An asparagine on a helix of small ribosomal subunit protein uS8c marked this site, lying within reach of two heavy-chain loops of an antibody Fv. All structures and binding effects described here came from structure prediction, so they are presumably sensible estimates, but none was measured.

Target: MGRRILNDALRTIVNAEKRGFASAELKPISNVMASFLQIMKYRGYIKDFEVHDPHRVGRISVQLLGRVKDCRAITYRQDIKAQHIDSYKARMLPTHQWGYVVITTPNGVLDHEEAIRQNVGGQVLGYFY

Starting Fv: VH: QVQLQESGPGLVKPSETLSLTCTVSGFIDEFYAVHWVRQAPGKGLEWLGVIAGSGITNYNTPFTSRLTISVDTSKNQFSLKLSSVTAADTAVYYCARNFNNVLDHWGQGTLVTVSS VL: EIVLTQSPDFQSVTPKEKVTITCRASQSVRYLLHWYQQKPDQSPKLLIKHFSTLESGIPSRFSGSGSGTDFTLTINSLEAEDAATYYCQQSYQSPWTFGQGTKLEIK

Predicted complex (target, then binder):
Amino acid sequence: MGRRILNDALRTIVNAEKRGFASAELKPISNVMASFLQIMKYRGYIKDFEVHDPHRVGRISVQLLGRVKDCRAITYRQDIKAQHIDSYKARMLPTHQWGYVVITTPNGVLDHEEAIRQNVGGQVLGYFY
Amino acid sequence: QVQLQESGPGLVKPSETLSLTCTVSGFIDEFYAVHWVRQAPGKGLEWLGVIAGSGITNYNTPFTSRLTISVDTSKNQFSLKLSSVTAADTAVYYCARNFNNVLDHWGQGTLVTVSS
Amino acid sequence: EIVLTQSPDFQSVTPKEKVTITCRASQSVRYLLHWYQQKPDQSPKLLIKHFSTLESGIPSRFSGSGSGTDFTLTINSLEAEDAATYYCQQSYQSPWTFGQGTKLEIK
Repeated sequence: MGRRILNDALRTIVNAEKRGFASAELKPISNVMASFLQIMKYRGYIKDFEVHDPHRVGRISVQLLGRVKDCRAITYRQDIKAQHIDSYKARMLPTHQWGYVVITTPNGVLDHEEAIRQNVGGQVLGYFY
Repeated sequence: QVQLQESGPGLVKPSETLSLTCTVSGFIDEFYAVHWVRQAPGKGLEWLGVIAGSGITNYNTPFTSRLTISVDTSKNQFSLKLSSVTAADTAVYYCARNFNNVLDHWGQGTLVTVSS
Repeated sequence: EIVLTQSPDFQSVTPKEKVTITCRASQSVRYLLHWYQQKPDQSPKLLIKHFSTLESGIPSRFSGSGSGTDFTLTINSLEAEDAATYYCQQSYQSPWTFGQGTKLEIK
């Protein structure tokens, strides 16, 4: 359930970026969706986002920068060990130089750089570039 | 609206097992995560561990031998068991929800006193 | 583990004054530093998330700043109800850790 909702939200962002929109609205929301967006903001791919009424249906307003070429969720369970993150990134991202794999770990939602640094694995949520 | 509520016995004898339940509102999916934090009287906050709805846990190192955190998603409940307790385990115990890698909602806390 | 050291441990302050509390991490926690307020006999309440983002419902007199290892919580015009203990907390690395707390009292 959460993976499908996340994937739909990320598709909405890609569609808004393709159309040159300054913003996108995401609904319904999930806990993991805000965590994914926080990483995208930290890495400079979106400007900001704001969560409204997060414990009912909820919605998220995303301010776009035109910098997201693609973002996708993995809709099935994909476990990954810390030592295999680099090889997974190489398979899934179009270049070695940019883009991020997002992983849910026991410590929280991390991108691949943070997960490698902490030597922690988990479940792949998706990626963006 | 998010609600968390701790429950359990307020008094536990030394060497026995402290057992607490955190009941949450809403749906627990595999990514929903609850953390347990305790606070000894007059002291600061101490992180005990975390569990996600998937059952994945991570415990603070001093507690790995004594602490068990579990989830029953059908009952909207998270549980904590701390074995072999001593007076040093007397504290207010909190459960708190992880949202976006921060603890955005906390239960009211429950005081557990370890005494003969 | 990452140690968070707050300064000061205690401060007695006059209403309407500006208050600054600092939190220093033993290593970088990037943006994953948060601030909580705890009043006597209450659970902690989230004030600032991700070092500078104000939680919904928190008065705008609270603000957060900093980066990496050095973070600051500021109360621009102290109100009487702000008397509490304040904690910083990092969620960058397991185990999650809290600062030792800063107690604010009203003169």

H: and L: mark heavy- and light-chain residues, target residues have no prefix, and numbering is sequential along each chain. Initially, H:Phe99 rested against that asparagine, Asn31, while H:Phe31 lay against Arg3, Val32, Thr104 and Leu125. The light chain reached Gln38, Tyr42 and the helix bearing Glu114 and Arg117. Each round modified the best design so far, called the reference.

## Round 1: CDR-H1 and CDR-L3

Under H:Glu30Ser/L:Ser91Gln, predicted binding was impaired. H:Glu30 had formed a salt bridge with Arg3, and L:Ser91 had grazed Asn107. The variant could not be placed reliably, leaving the cause unclear, and the start remained the reference.

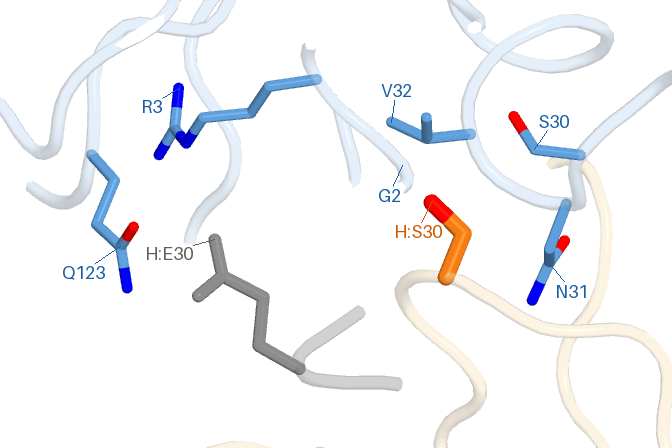
H:Glu30Ser overlaid on the earlier pose near Arg3 and Asn31, with the old side chain gray, the new orange and target residues blue. Here and below, any dashes link polar atoms that lie close in one sampled model; the text follows the consensus of the predictions, so the two can differ.

## Round 2: CDR-H2 and CDR-H3

Our model suggested that H:Ile56Thr/H:Asn100His greatly hindered recognition. H:Ile56 had leaned on Pro106, while H:Asn100 had contacted Ala34 and hydrogen-bonded to Gln38. No dependable pose emerged to show what changed, and neither replacement was kept.

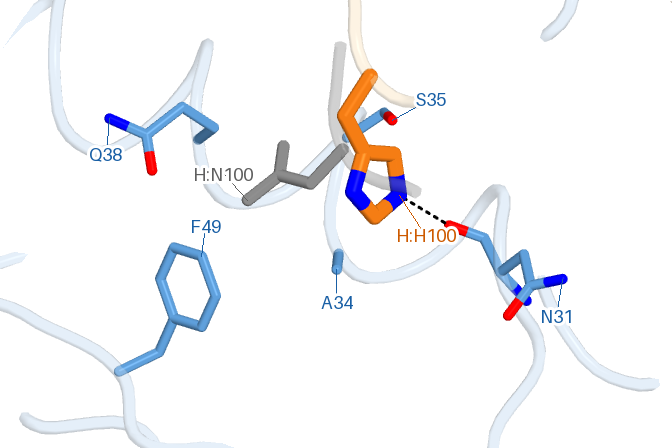
H:Asn100His beside Ala34, Ser35 and Gln38.

## Round 3: CDR-H1 and CDR-H2

After H:Tyr32Asp/H:Ala52Leu, the modelled interface was plausibly far more stable, making this the reference. H:Asp32 only brushed Asn31, as the tyrosine had, and H:Leu52 just reached Thr104. Elsewhere, L:Tyr92 settled against Arg117 and the H:Glu30 salt bridge disappeared. These modest shifts did not explain so large a gain.

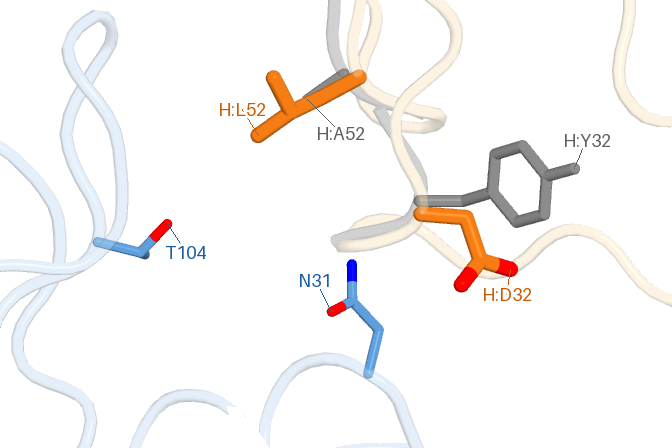
H:Tyr32Asp/H:Ala52Leu with Asn31 and Thr104.

## Round 4: Two CDR-H3 asparagines

Binding under H:Asn98Ser/H:Asn100Ala was predicted to be severely impaired, so the reference stood. Both positions kept backbone hydrogen bonds to Asn31, and the alanine added one to Ser35. However, it lost the asparagine's packing against Ala34 and Gln38 and its hydrogen bond to Gln38, which a methyl group cannot make.

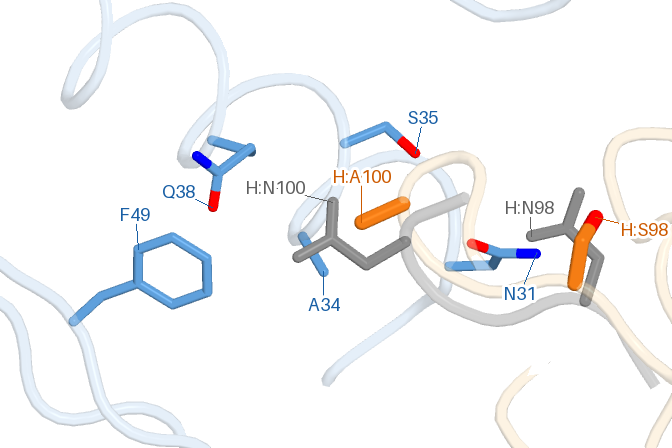
H:Asn98Ser/H:Asn100Ala near Asn31, Ser35 and Gln38.

## Round 5: CDR-L1 and CDR-L3

Our model suggested that L:Arg30Ser/L:Tyr92Asp hindered recognition, and the pair was dropped. The serine retained a hydrogen bond to Tyr42 but lost the arginine's packing there and its salt bridge with Glu114. The aspartate traded the tyrosine's packing against Glu114 and Arg117 for a salt bridge with Arg117. Reduced packing, plus a negative charge beside Glu114, may have outweighed that bridge.

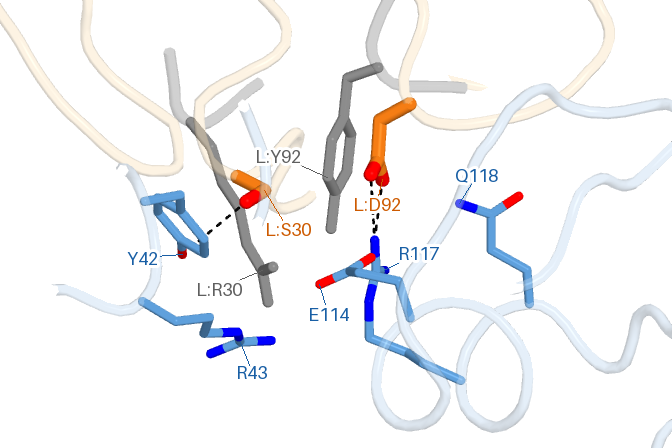
L:Arg30Ser/L:Tyr92Asp among Tyr42, Glu114 and Arg117.

## Round 6: H:Asn98 alone

With H:Asn98Ser, the computed interface was plausibly more stable, and the replacement was retained. The serine only skimmed Asn31, losing a backbone hydrogen bond, but H:Phe31 gained one to Asn31 and L:Ser94 packed against Asn107. Perhaps the smaller residue let neighbouring loops settle. This also implicated H:Asn100Ala in round 4.

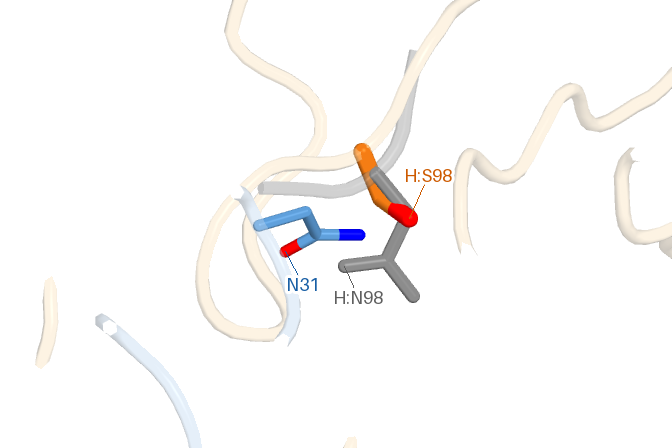
H:Asn98Ser next to Asn31.

## Round 7: H:Ile28 and L:Ser94

Under H:Ile28Gln/L:Ser94His, predicted binding improved, and both were carried forward. H:Gln28 lightly touched Ile29 and Ser30, where the isoleucine had made no lasting contact. L:His94 stayed against Asn107 and added a hydrogen bond to the Pro106 backbone, while H:Asp29 came to rest on Gly2. Either replacement could have been responsible.

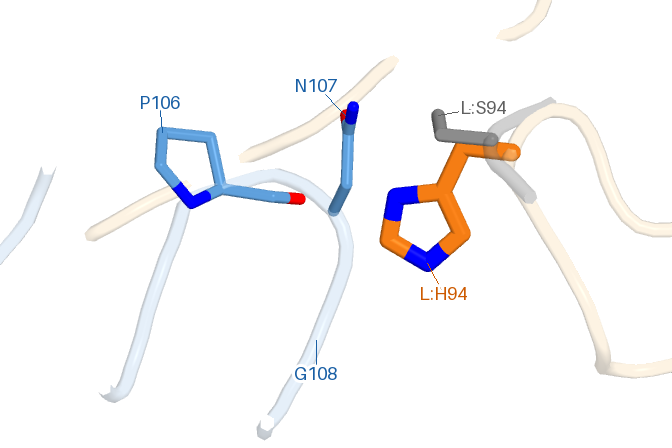
L:Ser94His beside Pro106, Asn107 and Gly108.

## Round 8: H:Asp32 and H:His105

In our model, H:Asp32His/H:His105Ser greatly hindered recognition and was discarded. H:His32 remained in marginal contact with Asn31, but H:Ser105 lost the histidine's hydrogen bond and packing with His55. Contacts with Gly2, Pro106 and Gln38 also thinned, suggesting a wider disturbance.

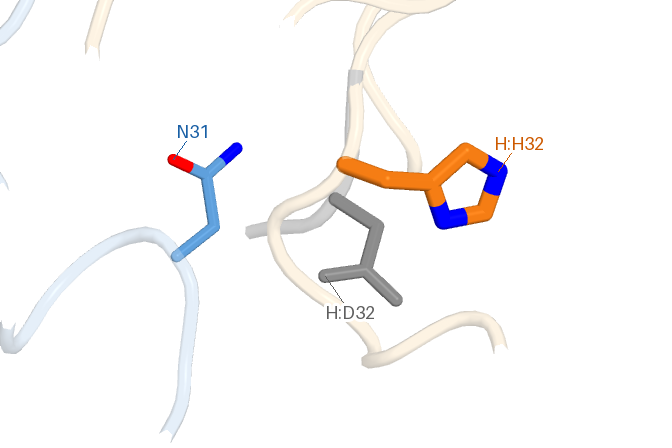
H:Asp32His near Asn31.

## Round 9: CDR-L2

After L:His50Thr, the modelled interface was plausibly as stable as before, and the reference was unchanged. Histidine and threonine both merely grazed Gln38, which may explain the tolerance, although L:Tyr92 lost its packing against Arg117.

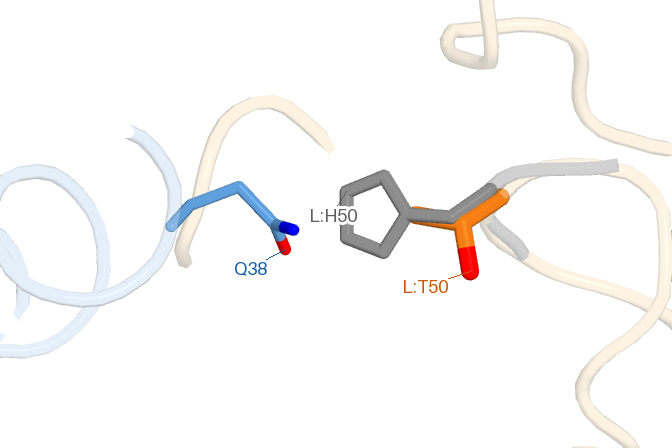
L:His50Thr alongside Gln38.

## Round 10: H:Ile56 alone

Binding under H:Ile56Thr was predicted to be preserved, and the reference kept its isoleucine. Only glancing contacts with Pro106 and Gln123 were lost. This pointed to H:Asn100His as the likelier problem in round 2, though the background had since changed.

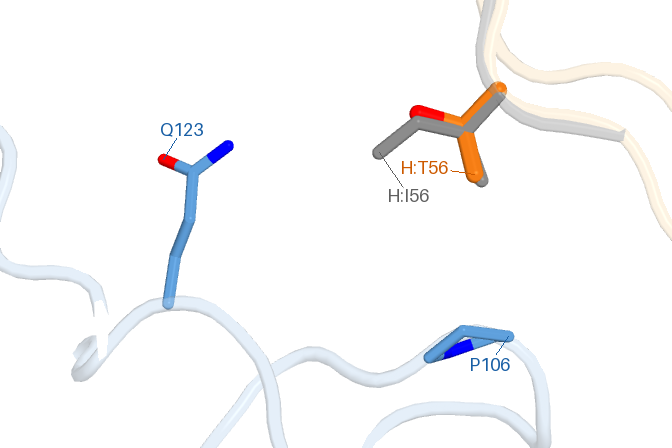
H:Ile56Thr with Pro106 and Gln123.

## Round 11: H:Asp29

Our model suggested that H:Asp29Ser strongly hindered recognition, so the aspartate stayed. The serine lost contact with Gly2, H:Phe31 stopped packing against Arg3 and Leu125, and H:Asn100 stopped packing against Gln38. New contacts from H:Ser98 and L:His50 apparently did not compensate. The aspartate may have helped position CDR-H1.

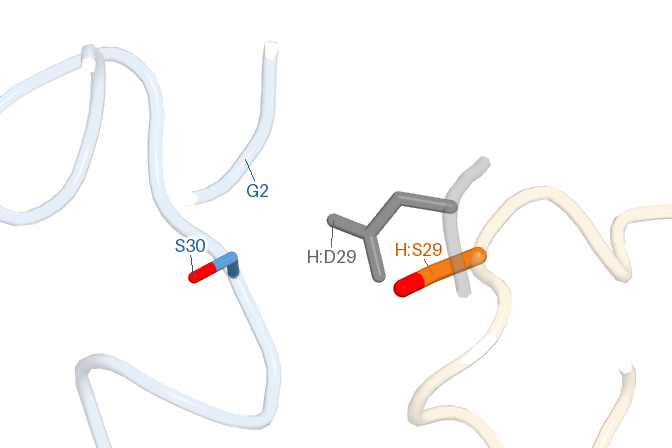
H:Asp29Ser near Gly2 and Ser30.

## Round 12: H:Asn100 alone

After H:Asn100Val, the computed interface was plausibly less stable, and the reference held. Valine kept the backbone hydrogen bond to Asn31 and fitted against Ala34, Ser35 and Gln38, but could not hydrogen-bond to Gln38. H:Asp29 and H:Phe31 also lost contacts. Nonpolar packing seemed a poor substitute for the amide.

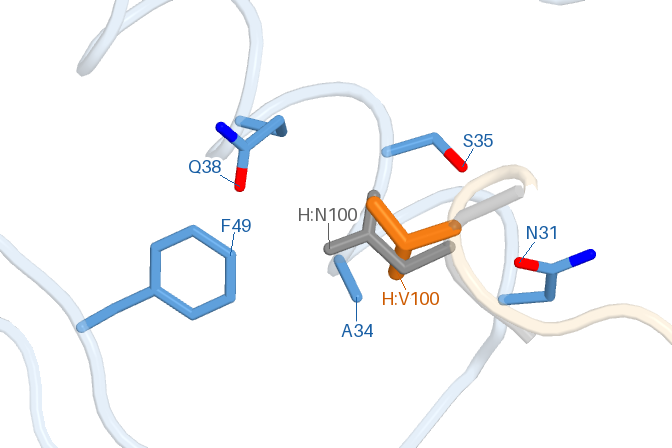
H:Asn100Val against Ala34, Ser35 and Gln38.

## Round 13: H:His105 and L:Arg30

Under H:His105Tyr/L:Arg30Phe, predicted binding was impaired, and neither was adopted. H:Tyr105 lost hold of His55. L:Phe30 lay against Tyr42 and Glu114 without the arginine's hydrogen bond or salt bridge. These losses probably outweighed new CDR-L3 contacts with Gln118 and Asn107.

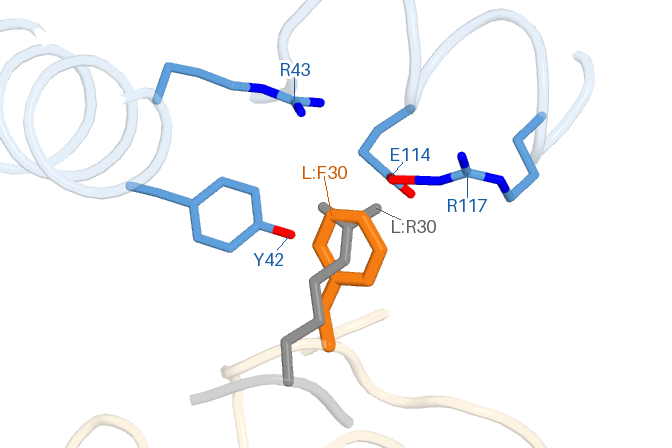
L:Arg30Phe among Tyr42, Arg43, Glu114 and Arg117.

## Round 14: H:Asp32 and H:Ala33

Our model suggested that H:Asp32Gln/H:Ala33His greatly hindered recognition, leaving the reference in place. Both earlier residues had brushed Asn31. Larger side chains might have crowded it, but no trustworthy pose was available to check.

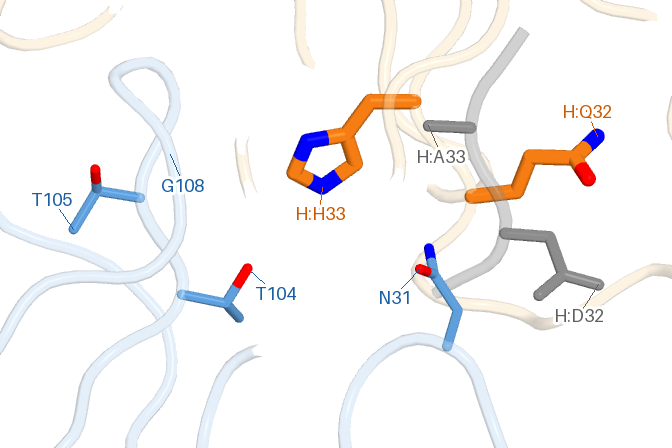
H:Asp32Gln/H:Ala33His near Asn31 and Thr104.

## What the predictions favored

The round 7 design ranked best, far above the start, with a confidently predicted interface. It carried H:Ile28Gln/H:Tyr32Asp/H:Ala52Leu/H:Asn98Ser/L:Ser94His.

Best Fv: VH: QVQLQESGPGLVKPSETLSLTCTVSGFQDEFDAVHWVRQAPGKGLEWLGVILGSGITNYNTPFTSRLTISVDTSKNQFSLKLSSVTAADTAVYYCARSFNNVLDHWGQGTLVTVSS VL: EIVLTQSPDFQSVTPKEKVTITCRASQSVRYLLHWYQQKPDQSPKLLIKHFSTLESGIPSRFSGSGSGTDFTLTINSLEAEDAATYYCQQSYQHPWTFGQGTKLEIK

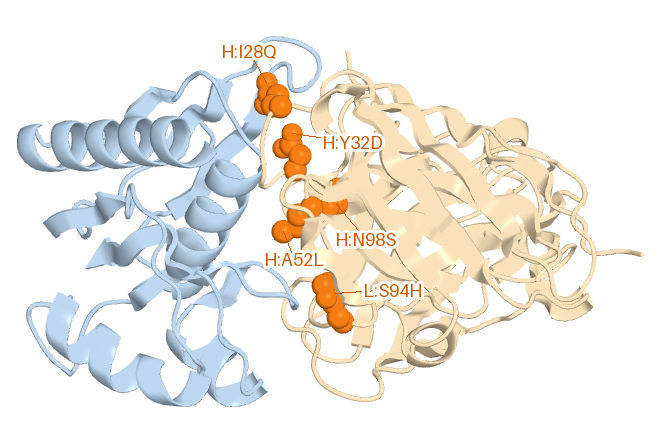
The final complex, with the target pale blue, the binder pale orange and side chains differing from the start as orange spheres.

The favored interface rested on aromatic side chains: H:Phe31 against Val32 and Leu125, H:Phe99 against Asn31 and Ala34, L:Tyr31 against Gln38 and Tyr42, and L:Tyr92 against Glu114 and Arg117. The first three were never varied.

Single replacements supported a compact amide at H:100 to hydrogen-bond with Gln38, aspartate at H:29 beside Gly2, and a small serine at H:98. Paired replacements gave less direct support to H:Asp32 with H:Leu52, H:Gln28 with L:His94, histidine at H:105 facing His55, and arginine at L:30 spanning Tyr42 and Glu114. H:56 and L:50 tolerated threonine.

The predictions argued against shortening H:Asp29, enlarging H:Asp32 and H:Ala33 together, or giving up hydrogen bonds for packing alone, most clearly at Gln38.